A phenylalanine at the end of a loop, just where the chain enters a strand, is the landmark of this site on a DUF6876 domain-containing protein from Bacteroidota.

Target sequence: MRNANHYFGSHNGSENFYCHKPSLILYTDGVKELAEGCSAYWLIDLIISHQCHRDINLERFQVWDLKRVQDNVFTILATDGNHNEVTSQEIPFSDFPYDLATVWLVDGCLMLPSEY

Starting nanobody (VHH) sequence: QVQLVESGGGLVQAGGSLRLSCAASGSTSNIYVTGWYRQAPGKQRELVAAIFVRGSTHYADSVKGRFTISRGNAKNTVYLQMNSLSVEDTAVYYCAARLRGGELVRVRPEEFDYWGQGTQVTVSS

Predicted structure:
Amino acid sequence: MRNANHYFGSHNGSENFYCHKPSLILYTDGVKELAEGCSAYWLIDLIISHQCHRDINLERFQVWDLKRVQDNVFTILATDGNHNEVTSQEIPFSDFPYDLATVWLVDGCLMLPSEY
Amino acid sequence: QVQLVESGGGLVQAGGSLRLSCAASGSTSNIYVTGWYRQAPGKQRELVAAIFVRGSTHYADSVKGRFTISRGNAKNTVYLQMNSLSVEDTAVYYCAARLRGGELVRVRPEEFDYWGQGTQVTVSS
């Protein structure tokens, strides 16, 4: 099972921040490299789109796990860092090249866990 | 236009604490990031901490775990809580603000649009 975080895990912090407009949510160098390397800006957009729901947006710390179920079918699961589900969504098709990826949303900034 | 006024600086013994305040006035609704910078004699101005409009924070490695940046309830005041101070923390501390701009956001001094006059922090051994 190939975990994207192993390939992008050299990011231990970020020198640059990138602003998603109009949400003003930031993302780090590591998240940008993952999005570009995996053609996965859709993942950033998907996470941000869920923040329009108040109960999700109120969670200051969110863990977003993308997991391949079968072939090109994925699921994404958001938890609060204590294994409590915040939301989940089936992704009926993606060409994401890895089987697993985890991105954290912390106080309006998307980051790889290694960048925390 | 934005005006920034720092307060809370002073003399403190090593191991002590200080809390700096940065009050912003004027057209503050477009401030995207507020930061604290410091400059010791003969050194370049360096980032200490930054807080973004949505609440995310960023710290220099030299202060991480000792300093905390936060925003007041009214959101026009930003604080820097400095704990476990040492002589190396002696500097003039500046508050700075950057307005919204392009997609790339760096927390370097040249990226900030407005600066306060600075407040001196002196840590005695």
């Amino acid at each position: 099972m190939r975990n994207a975080n192993h390939y992008f895990g050299s990011h231990n912090g970020s020198e640059n921040f990138y602003c998603h407009k109009p949400s003003l949510i930031l993302y780090t160098d590591g998240v940008k490299e993952l999005a570009e390397g995996c053609s996965a800006y859709w993942l950033i957009d998907l996470i941000i789109s869920h923040q329009c729901h108040r109960d999700i947006n109120l969670e200051r710390f969110q863990v977003w796990d993308l997991k391949r179920v079968q072939d090109n079918v994925f699921t994404i699961l958001a938890t609060d860092g204590n294994h409590n589900e915040v939301t989940s969504q089936e992704i009926p098709f993606s060409d994401f090249p890895y089987d697993l990826a985890t991105v954290w949303l912390v106080d309006g900034c998307l980051m790889l866990p290694s960048e925390y | 236009q934005v005006q920034l006024v720092e307060s809370g600086g002073g003399l403190v013994q090593a191991g002590g604490s200080l809390r700096l305040s940065c009050a912003a006035s004027g057209s503050t609704s477009n401030i995207y990031v507020t930061g604290w910078y410091r400059q010791a004699p003969g050194k370049q101005r360096e980032l200490v901490a930054a807080i973004f409009v949505r609440g995310s924070t960023h710290y220099a490695d030299s202060v991480k775990g000792r300093f905390t940046i936060s925003r007041g309830n009214a959101k026009n005041t930003v604080y820097l809580q400095m704990n476990s101070l040492s002589v190396e923390d002696t500097a003039v501390y500046y508050c700075a603000a950057r307005l919204r701009g392009g997609e790339l956001v760096r927390v370097r001094p040249e990226e900030f649009d407005y600066w306060g006059q600075g407040t001196q922090v002196t840590v005695s051994s």

Every structure and every effect on binding came from a computer model's assessment of the interface, and none was measured. Residues are numbered sequentially along each chain, not by an antibody scheme. Each mutant carried one swap in the binder and was compared with the parent, the best design up to that point.

## Phe52 to Met

Swapping Phe52 to Met in CDR2 reduced predicted binding, and the starting design remained the parent. Methionine replaced a rigid aromatic ring with a flexible hydrophobic chain. Neither binder could be placed reliably on the target, so no contacts were available to explain the difference.

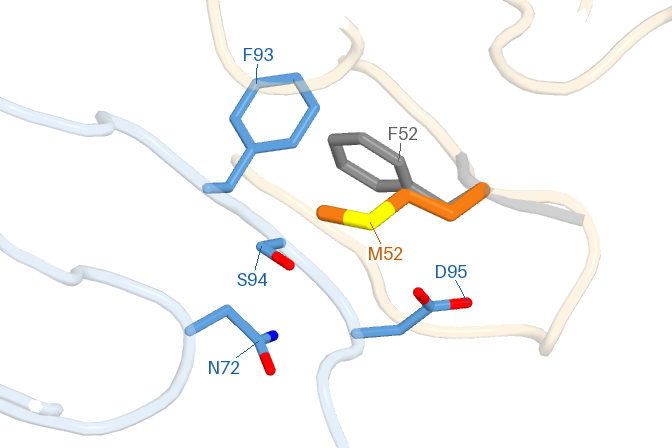
Binder Phe52 (gray) to Met (orange), with the old binder laid onto the new pose and target Asn72, Phe93, Ser94 and Asp95 in blue. Here and below, any dashes link polar atoms that lie close in one sampled model; the text counts only contacts that most of the models share.

## Ser56 to Phe

The Ser56 to Phe mutant, also in CDR2, scored far above the parent and took its place. A previously uncertain pose became well defined. The new phenylalanine lay against target Phe17, Leu26, Asp107, Cys109 and Met111, and its backbone hydrogen-bonded to that of Asp107. A large ring probably anchored the loop by covering a mostly hydrophobic patch that serine was too small and polar to fill.

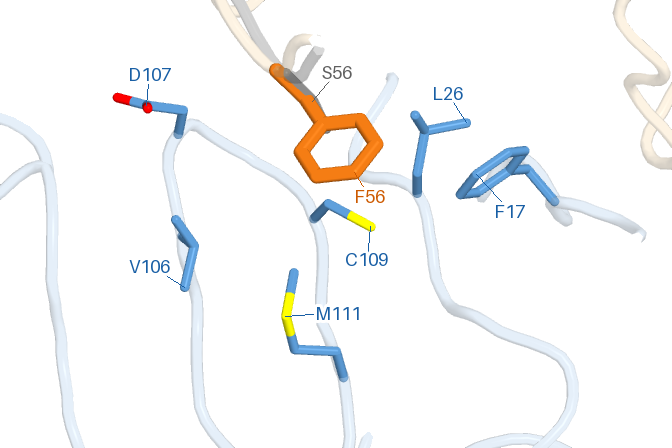
Binder Ser56 to Phe, with target Phe17, Leu26, Val106, Asp107, Cys109 and Met111.

## Arg106 to Ser

In CDR3, Arg106 to Ser was predicted to weaken binding and was not kept. The arginine had formed a hydrogen bond to Asn16 in a target loop, whereas serine only grazed that residue. Serine can form hydrogen bonds too, but it was probably too short to make this one.

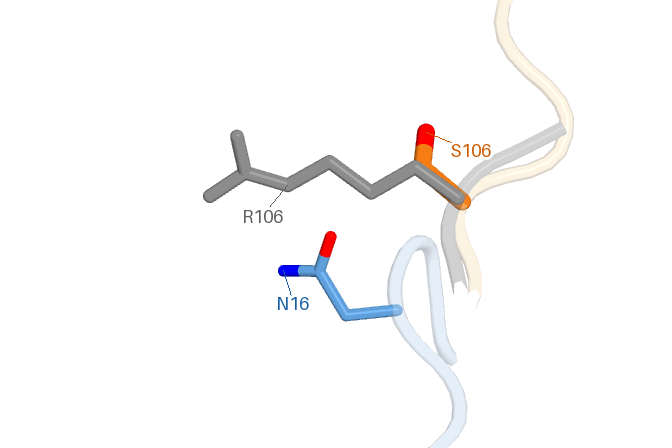
Binder Arg106 to Ser, shown with target Asn16.

## Arg106 to Gly

Changing Arg106 to Gly gave a mutant that scored below the parent. The bond to target Asn16 disappeared, and glycine made no lasting contact of its own. Binder Val107 picked up target Phe17, but binder Val53, Phe56 and Gly101 lost their interactions with target Leu24, Leu26 and Lys21, respectively. Added flexibility in CDR3 may have compounded the missing bond.

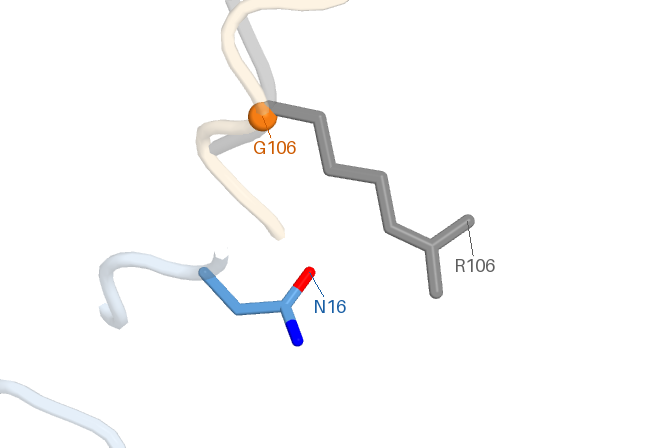
Binder Arg106 to Gly, shown with target Asn16.

## Gly102 to Glu

Predicted binding was essentially unchanged by Gly102 to Glu in CDR3, so the parent kept its glycine. Both residues only brushed target Cys19 and Lys21. The new carboxylate formed no salt bridge with that lysine, which suggests that merely placing opposite charges near each other was not enough.

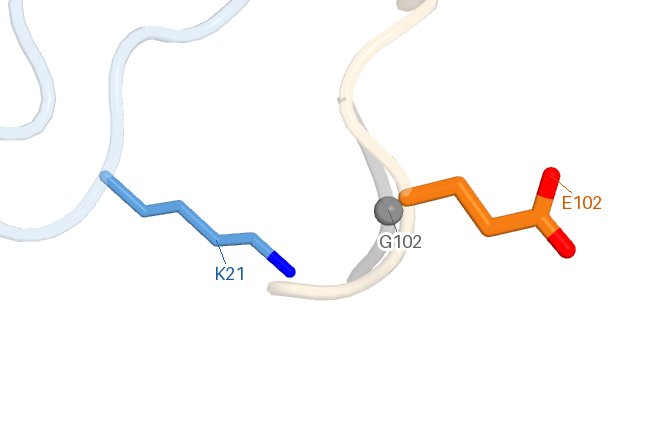
Binder Gly102 to Glu, alongside target Lys21.

## Leu104 to Tyr

The CDR3 swap Leu104 to Tyr reduced predicted binding. Leucine had rested against target Asn16 and Tyr18, and tyrosine retained only Tyr18. Hydrogen bonds from binder Gly101 to target Lys21 and from binder Glu103 to target Tyr27 were also lost, as was the packing of binder Val105 against target Phe17. The bulkier ring appeared to unsettle its neighbours, and leucine stayed.

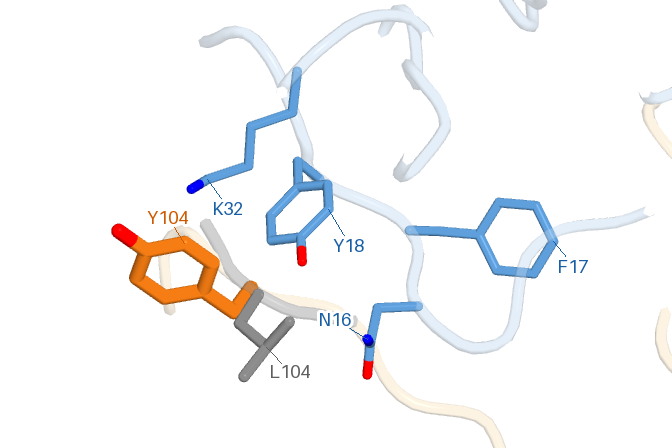
Binder Leu104 to Tyr, with target Asn16, Phe17, Tyr18 and Lys32.

## Arg100 to Ile

Arg100 to Ile, in CDR3, was predicted to strengthen binding and joined Phe56 in the parent. Old and new side chains both leaned on Leu24 in a target strand, so the gain involved no new partner. Isoleucine plausibly suited the leucine better, offering a compact nonpolar surface without arginine's charge or flexibility.

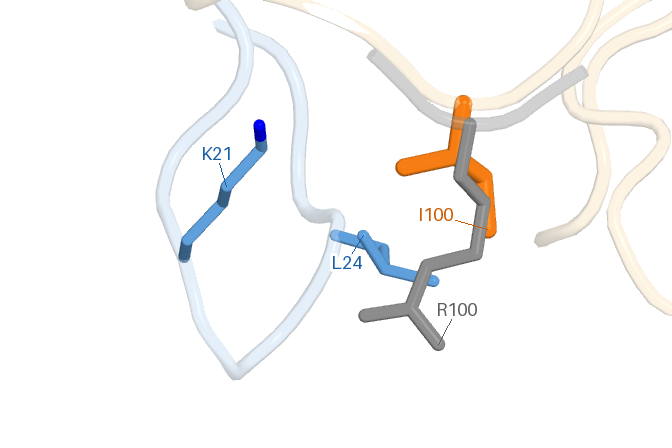
Binder Arg100 to Ile, with target Lys21 and Leu24.

## Phe56 to His

With Phe56 to His, the mutant scored below the parent. Histidine preserved the backbone bond to target Asp107 and still met Leu26 and Cys109, but it no longer packed against target Phe17, Asp107 or Met111. Its smaller, more polar ring seemed to cover only part of the hydrophobic patch.

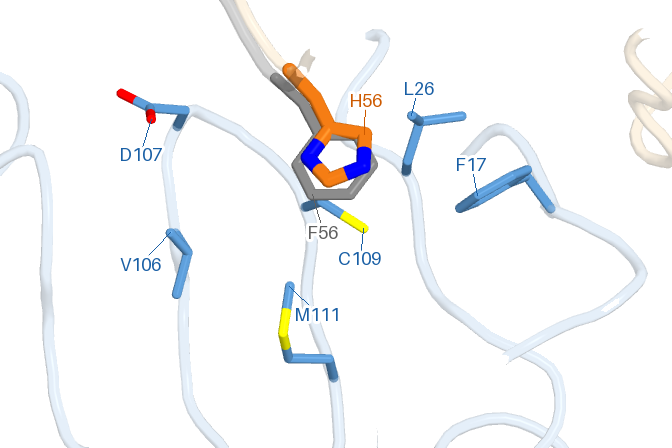
Binder Phe56 to His, among target Phe17, Leu26, Val106, Asp107, Cys109 and Met111.

## Phe56 to Arg

Predicted binding was greatly reduced by Phe56 to Arg. Like histidine, arginine held on to target Leu26, Cys109 and the backbone bond with Asp107 while giving up the rest of the packing. The contacts alone therefore did not explain the larger drop. A likely extra cost was placing a full positive charge against a largely nonpolar surface.

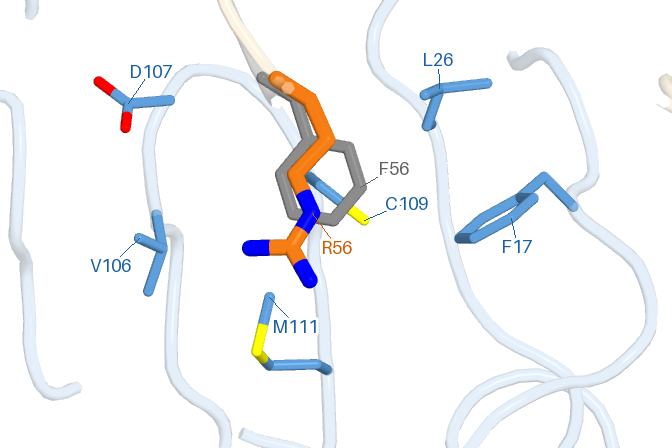
Binder Phe56 to Arg, among target Phe17, Leu26, Val106, Asp107, Cys109 and Met111.

## Leu104 to Phe

The Leu104 to Phe mutant scored far below the parent. Phenylalanine touched target Asn16 and Tyr18 as leucine had, but the surroundings shifted. The backbone hydrogen bond to target Lys21 moved from binder Gly101 to Gly102, and binder Val105 stopped packing against target Phe17. New contacts from binder Phe52 to target Phe17 and from binder Arg54 to target Gly108 did not compensate.

Both aromatic swaps at this position disturbed the same Gly101 and Val105 contacts, suggesting that a ring fitted poorly here. Why phenylalanine cost more than tyrosine was unclear.

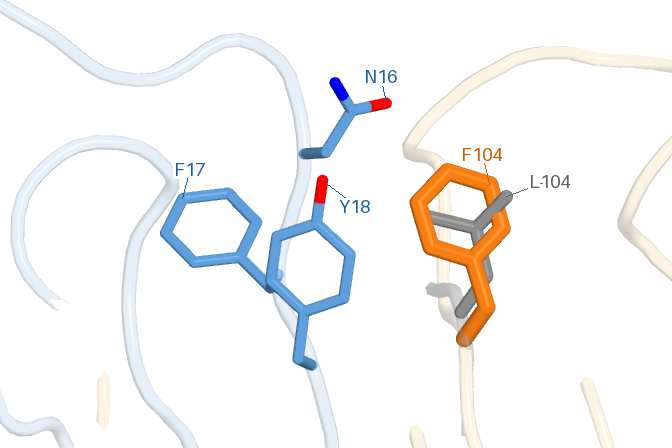
Binder Leu104 to Phe, with target Asn16, Phe17 and Tyr18.

## Arg106 to Gln

Swapping Arg106 to Gln left predicted binding about the same, and arginine was retained. Glutamine maintained the hydrogen bond to target Asn16 that serine and glycine had lost. Together, these mutants suggested that the position needed a polar side chain with enough reach, and that the positive charge was dispensable.

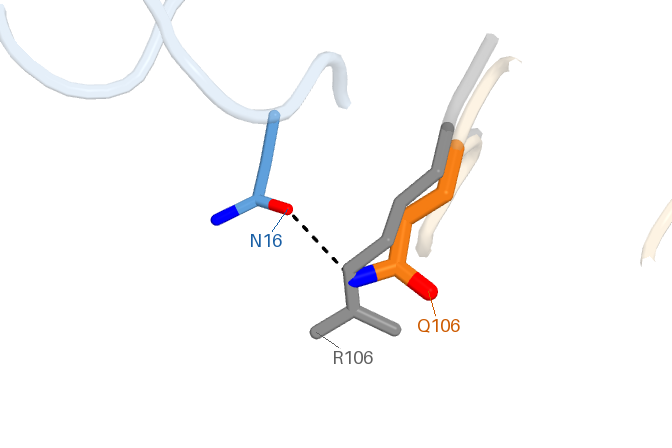
Binder Arg106 to Gln, shown with target Asn16.

## Arg54 to Ile

In CDR2, Arg54 to Ile was predicted to weaken binding. Arginine had lain along target Leu24 and Ile25 while hydrogen-bonding to the Ser23 backbone and to Asn57 in a target helix. Isoleucine touched target Leu24 and Leu26 but could make neither bond. Binder Tyr32 and Val53 also lost their hold on target Leu24, although binder Phe52 gained target Phe17. Arginine, which was kept, probably suited this spot by combining a nonpolar stem with a polar tip.

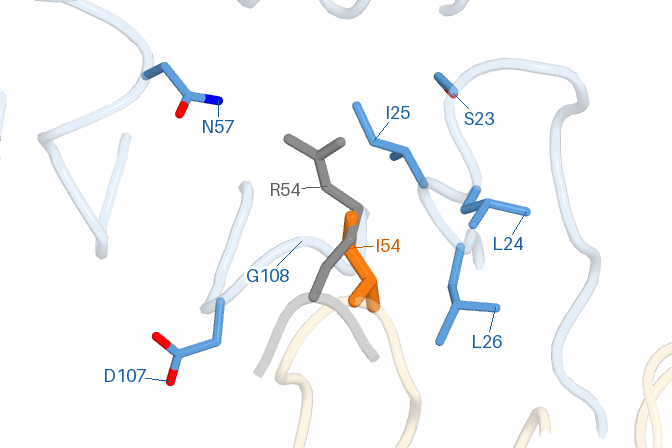
Binder Arg54 to Ile, with target Ser23, Leu24, Ile25, Leu26, Asn57, Asp107 and Gly108.

## Glu103 to Asp

The CDR3 mutant Glu103 to Asp scored about level with the parent and was not carried forward. Both residues paired their backbone with that of target Cys19, an interaction that need not depend on side-chain length. Aspartate added a salt bridge to target Lys21 without evident benefit, perhaps because water competes effectively for charges at a protein surface.

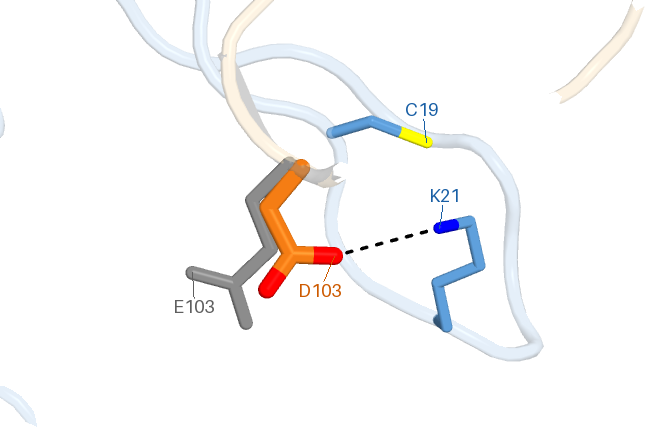
Binder Glu103 to Asp, alongside target Cys19 and Lys21.

## Phe56 to Ile

Phe56 to Ile sharply reduced predicted binding. Isoleucine kept the backbone bond to target Asp107 and sat against Val106, Asp107 and Cys109 of the target, but lost its Phe17, Leu26 and Met111. A new contact between binder Arg54 and target Gly108 did not make up for this. Hydrophobicity alone was apparently insufficient, and the patch seemed to need the reach and flat face of phenylalanine.

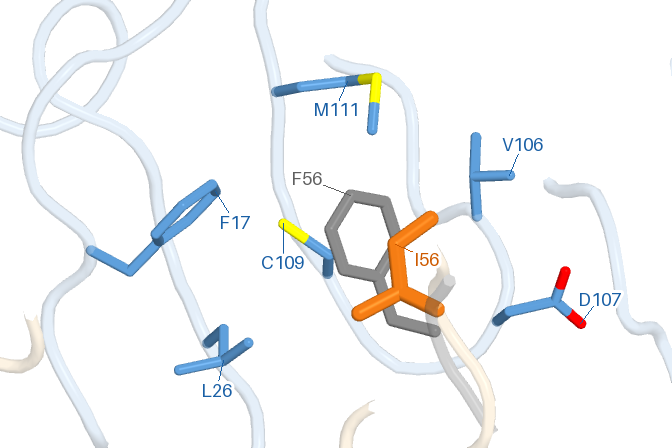
Binder Phe56 to Ile, among target Phe17, Leu26, Val106, Asp107, Cys109 and Met111.

## Gly55 to His

The Gly55 to His mutant in CDR2 scored below the parent, so glycine stayed. Glycine had made only glancing contact with target Asp107, and histidine added an equally faint one with target Arg60. These contacts did not account for the drop. Glycine may have allowed a backbone shape that helped position binder Arg54 and Phe56 on either side.

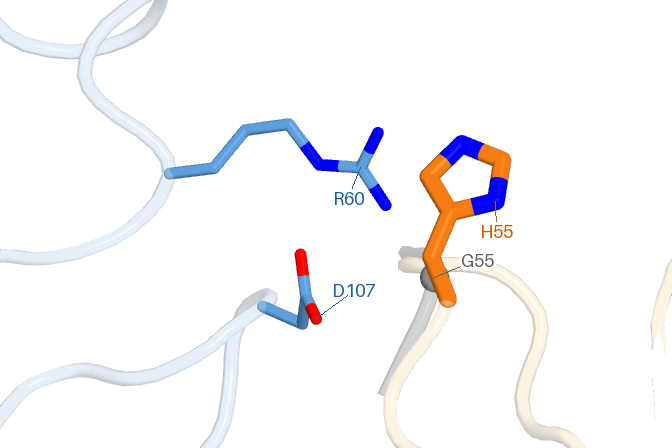
Binder Gly55 to His, with target Arg60 and Asp107.

## Tyr32 to Leu

Predicted binding was improved by Tyr32 to Leu in CDR1, and this mutant became the parent. Tyrosine had packed against target Cys19, Leu24 and Leu26 and hydrogen-bonded to the Leu24 backbone, whereas leucine merely skimmed Cys19. Binder Arg54 traded target Leu24 for Gly108, and binder Phe56 lost target Leu26. The sparser contacts offered no clear reason for the gain, though a smaller side chain may have let the adjacent loops settle more comfortably.

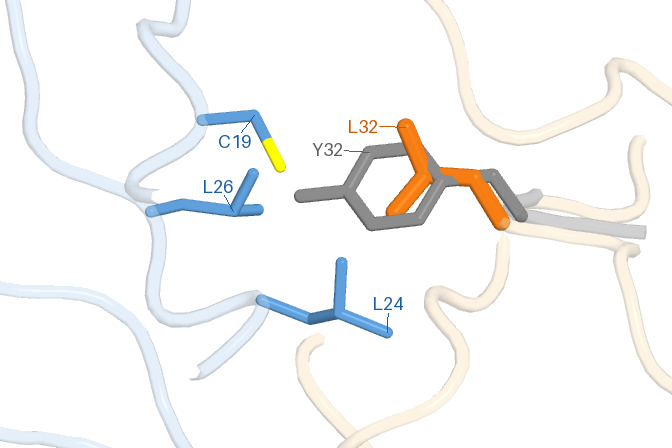
Binder Tyr32 to Leu, with target Cys19, Leu24 and Leu26.

## Val105 to Trp

Val105 to Trp, in CDR3, was predicted to weaken binding and was set aside. Like valine, tryptophan lay against target Phe17 and shared a backbone hydrogen bond with it. The losses were at binder Glu103, which no longer packed against target Tyr18 or bonded to Tyr27. The large indole probably displaced the neighbouring stretch of CDR3.

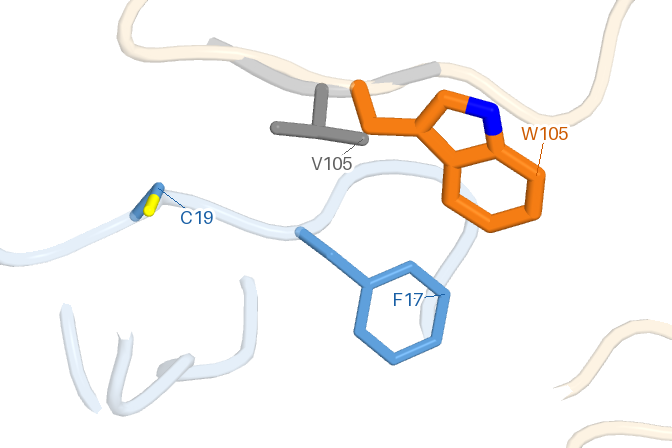
Binder Val105 to Trp, with target Phe17 and Cys19.

## The resulting design

The best design of the series combined Ser56 to Phe, Arg100 to Ile and Tyr32 to Leu. It scored far above the start, and its interface was predicted with confidence.

Final sequence: QVQLVESGGGLVQAGGSLRLSCAASGSTSNILVTGWYRQAPGKQRELVAAIFVRGFTHYADSVKGRFTISRGNAKNTVYLQMNSLSVEDTAVYYCAARLIGGELVRVRPEEFDYWGQGTQVTVSS

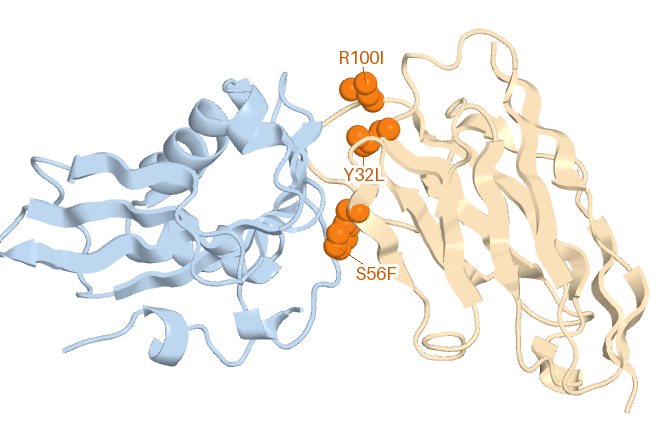
The whole final complex, with the target in pale blue, the binder in pale orange and the side chains that differ from the start as orange spheres.

## What the target wants from a binder

The predictions favored an interface carried by CDR2 and CDR3. The clearest preference was for phenylalanine at binder position 56, covering target Phe17, Cys109 and Met111 and bonding through its backbone to Asp107. Beside it, they favored glycine at 55 and arginine at 54, which reached target Ser23 and Asn57. Binder Phe52, Val53 and His58 added packing against target Leu26, Leu24 and Phe17, respectively.

In CDR3, the backbones of binder Gly101, Glu103 and Val105 bonded to target Lys21, Cys19 and Phe17, respectively. The favored side chains around these bonds were aliphatic and moderate in size: isoleucine at 100, leucine at 104 and valine at 105. Position 106 did best with a polar residue long enough to reach target Asn16, either arginine or glutamine. Glutamate at 102 and aspartate at 103 were tolerated without gain. In CDR1, leucine was preferred to tyrosine at 32, for uncertain reasons.

The predictions argued against small, polar, charged or branched replacements for binder Phe56, aromatic bulk at 104 or 105, very short residues at 106, isoleucine at 54 and histidine at 55.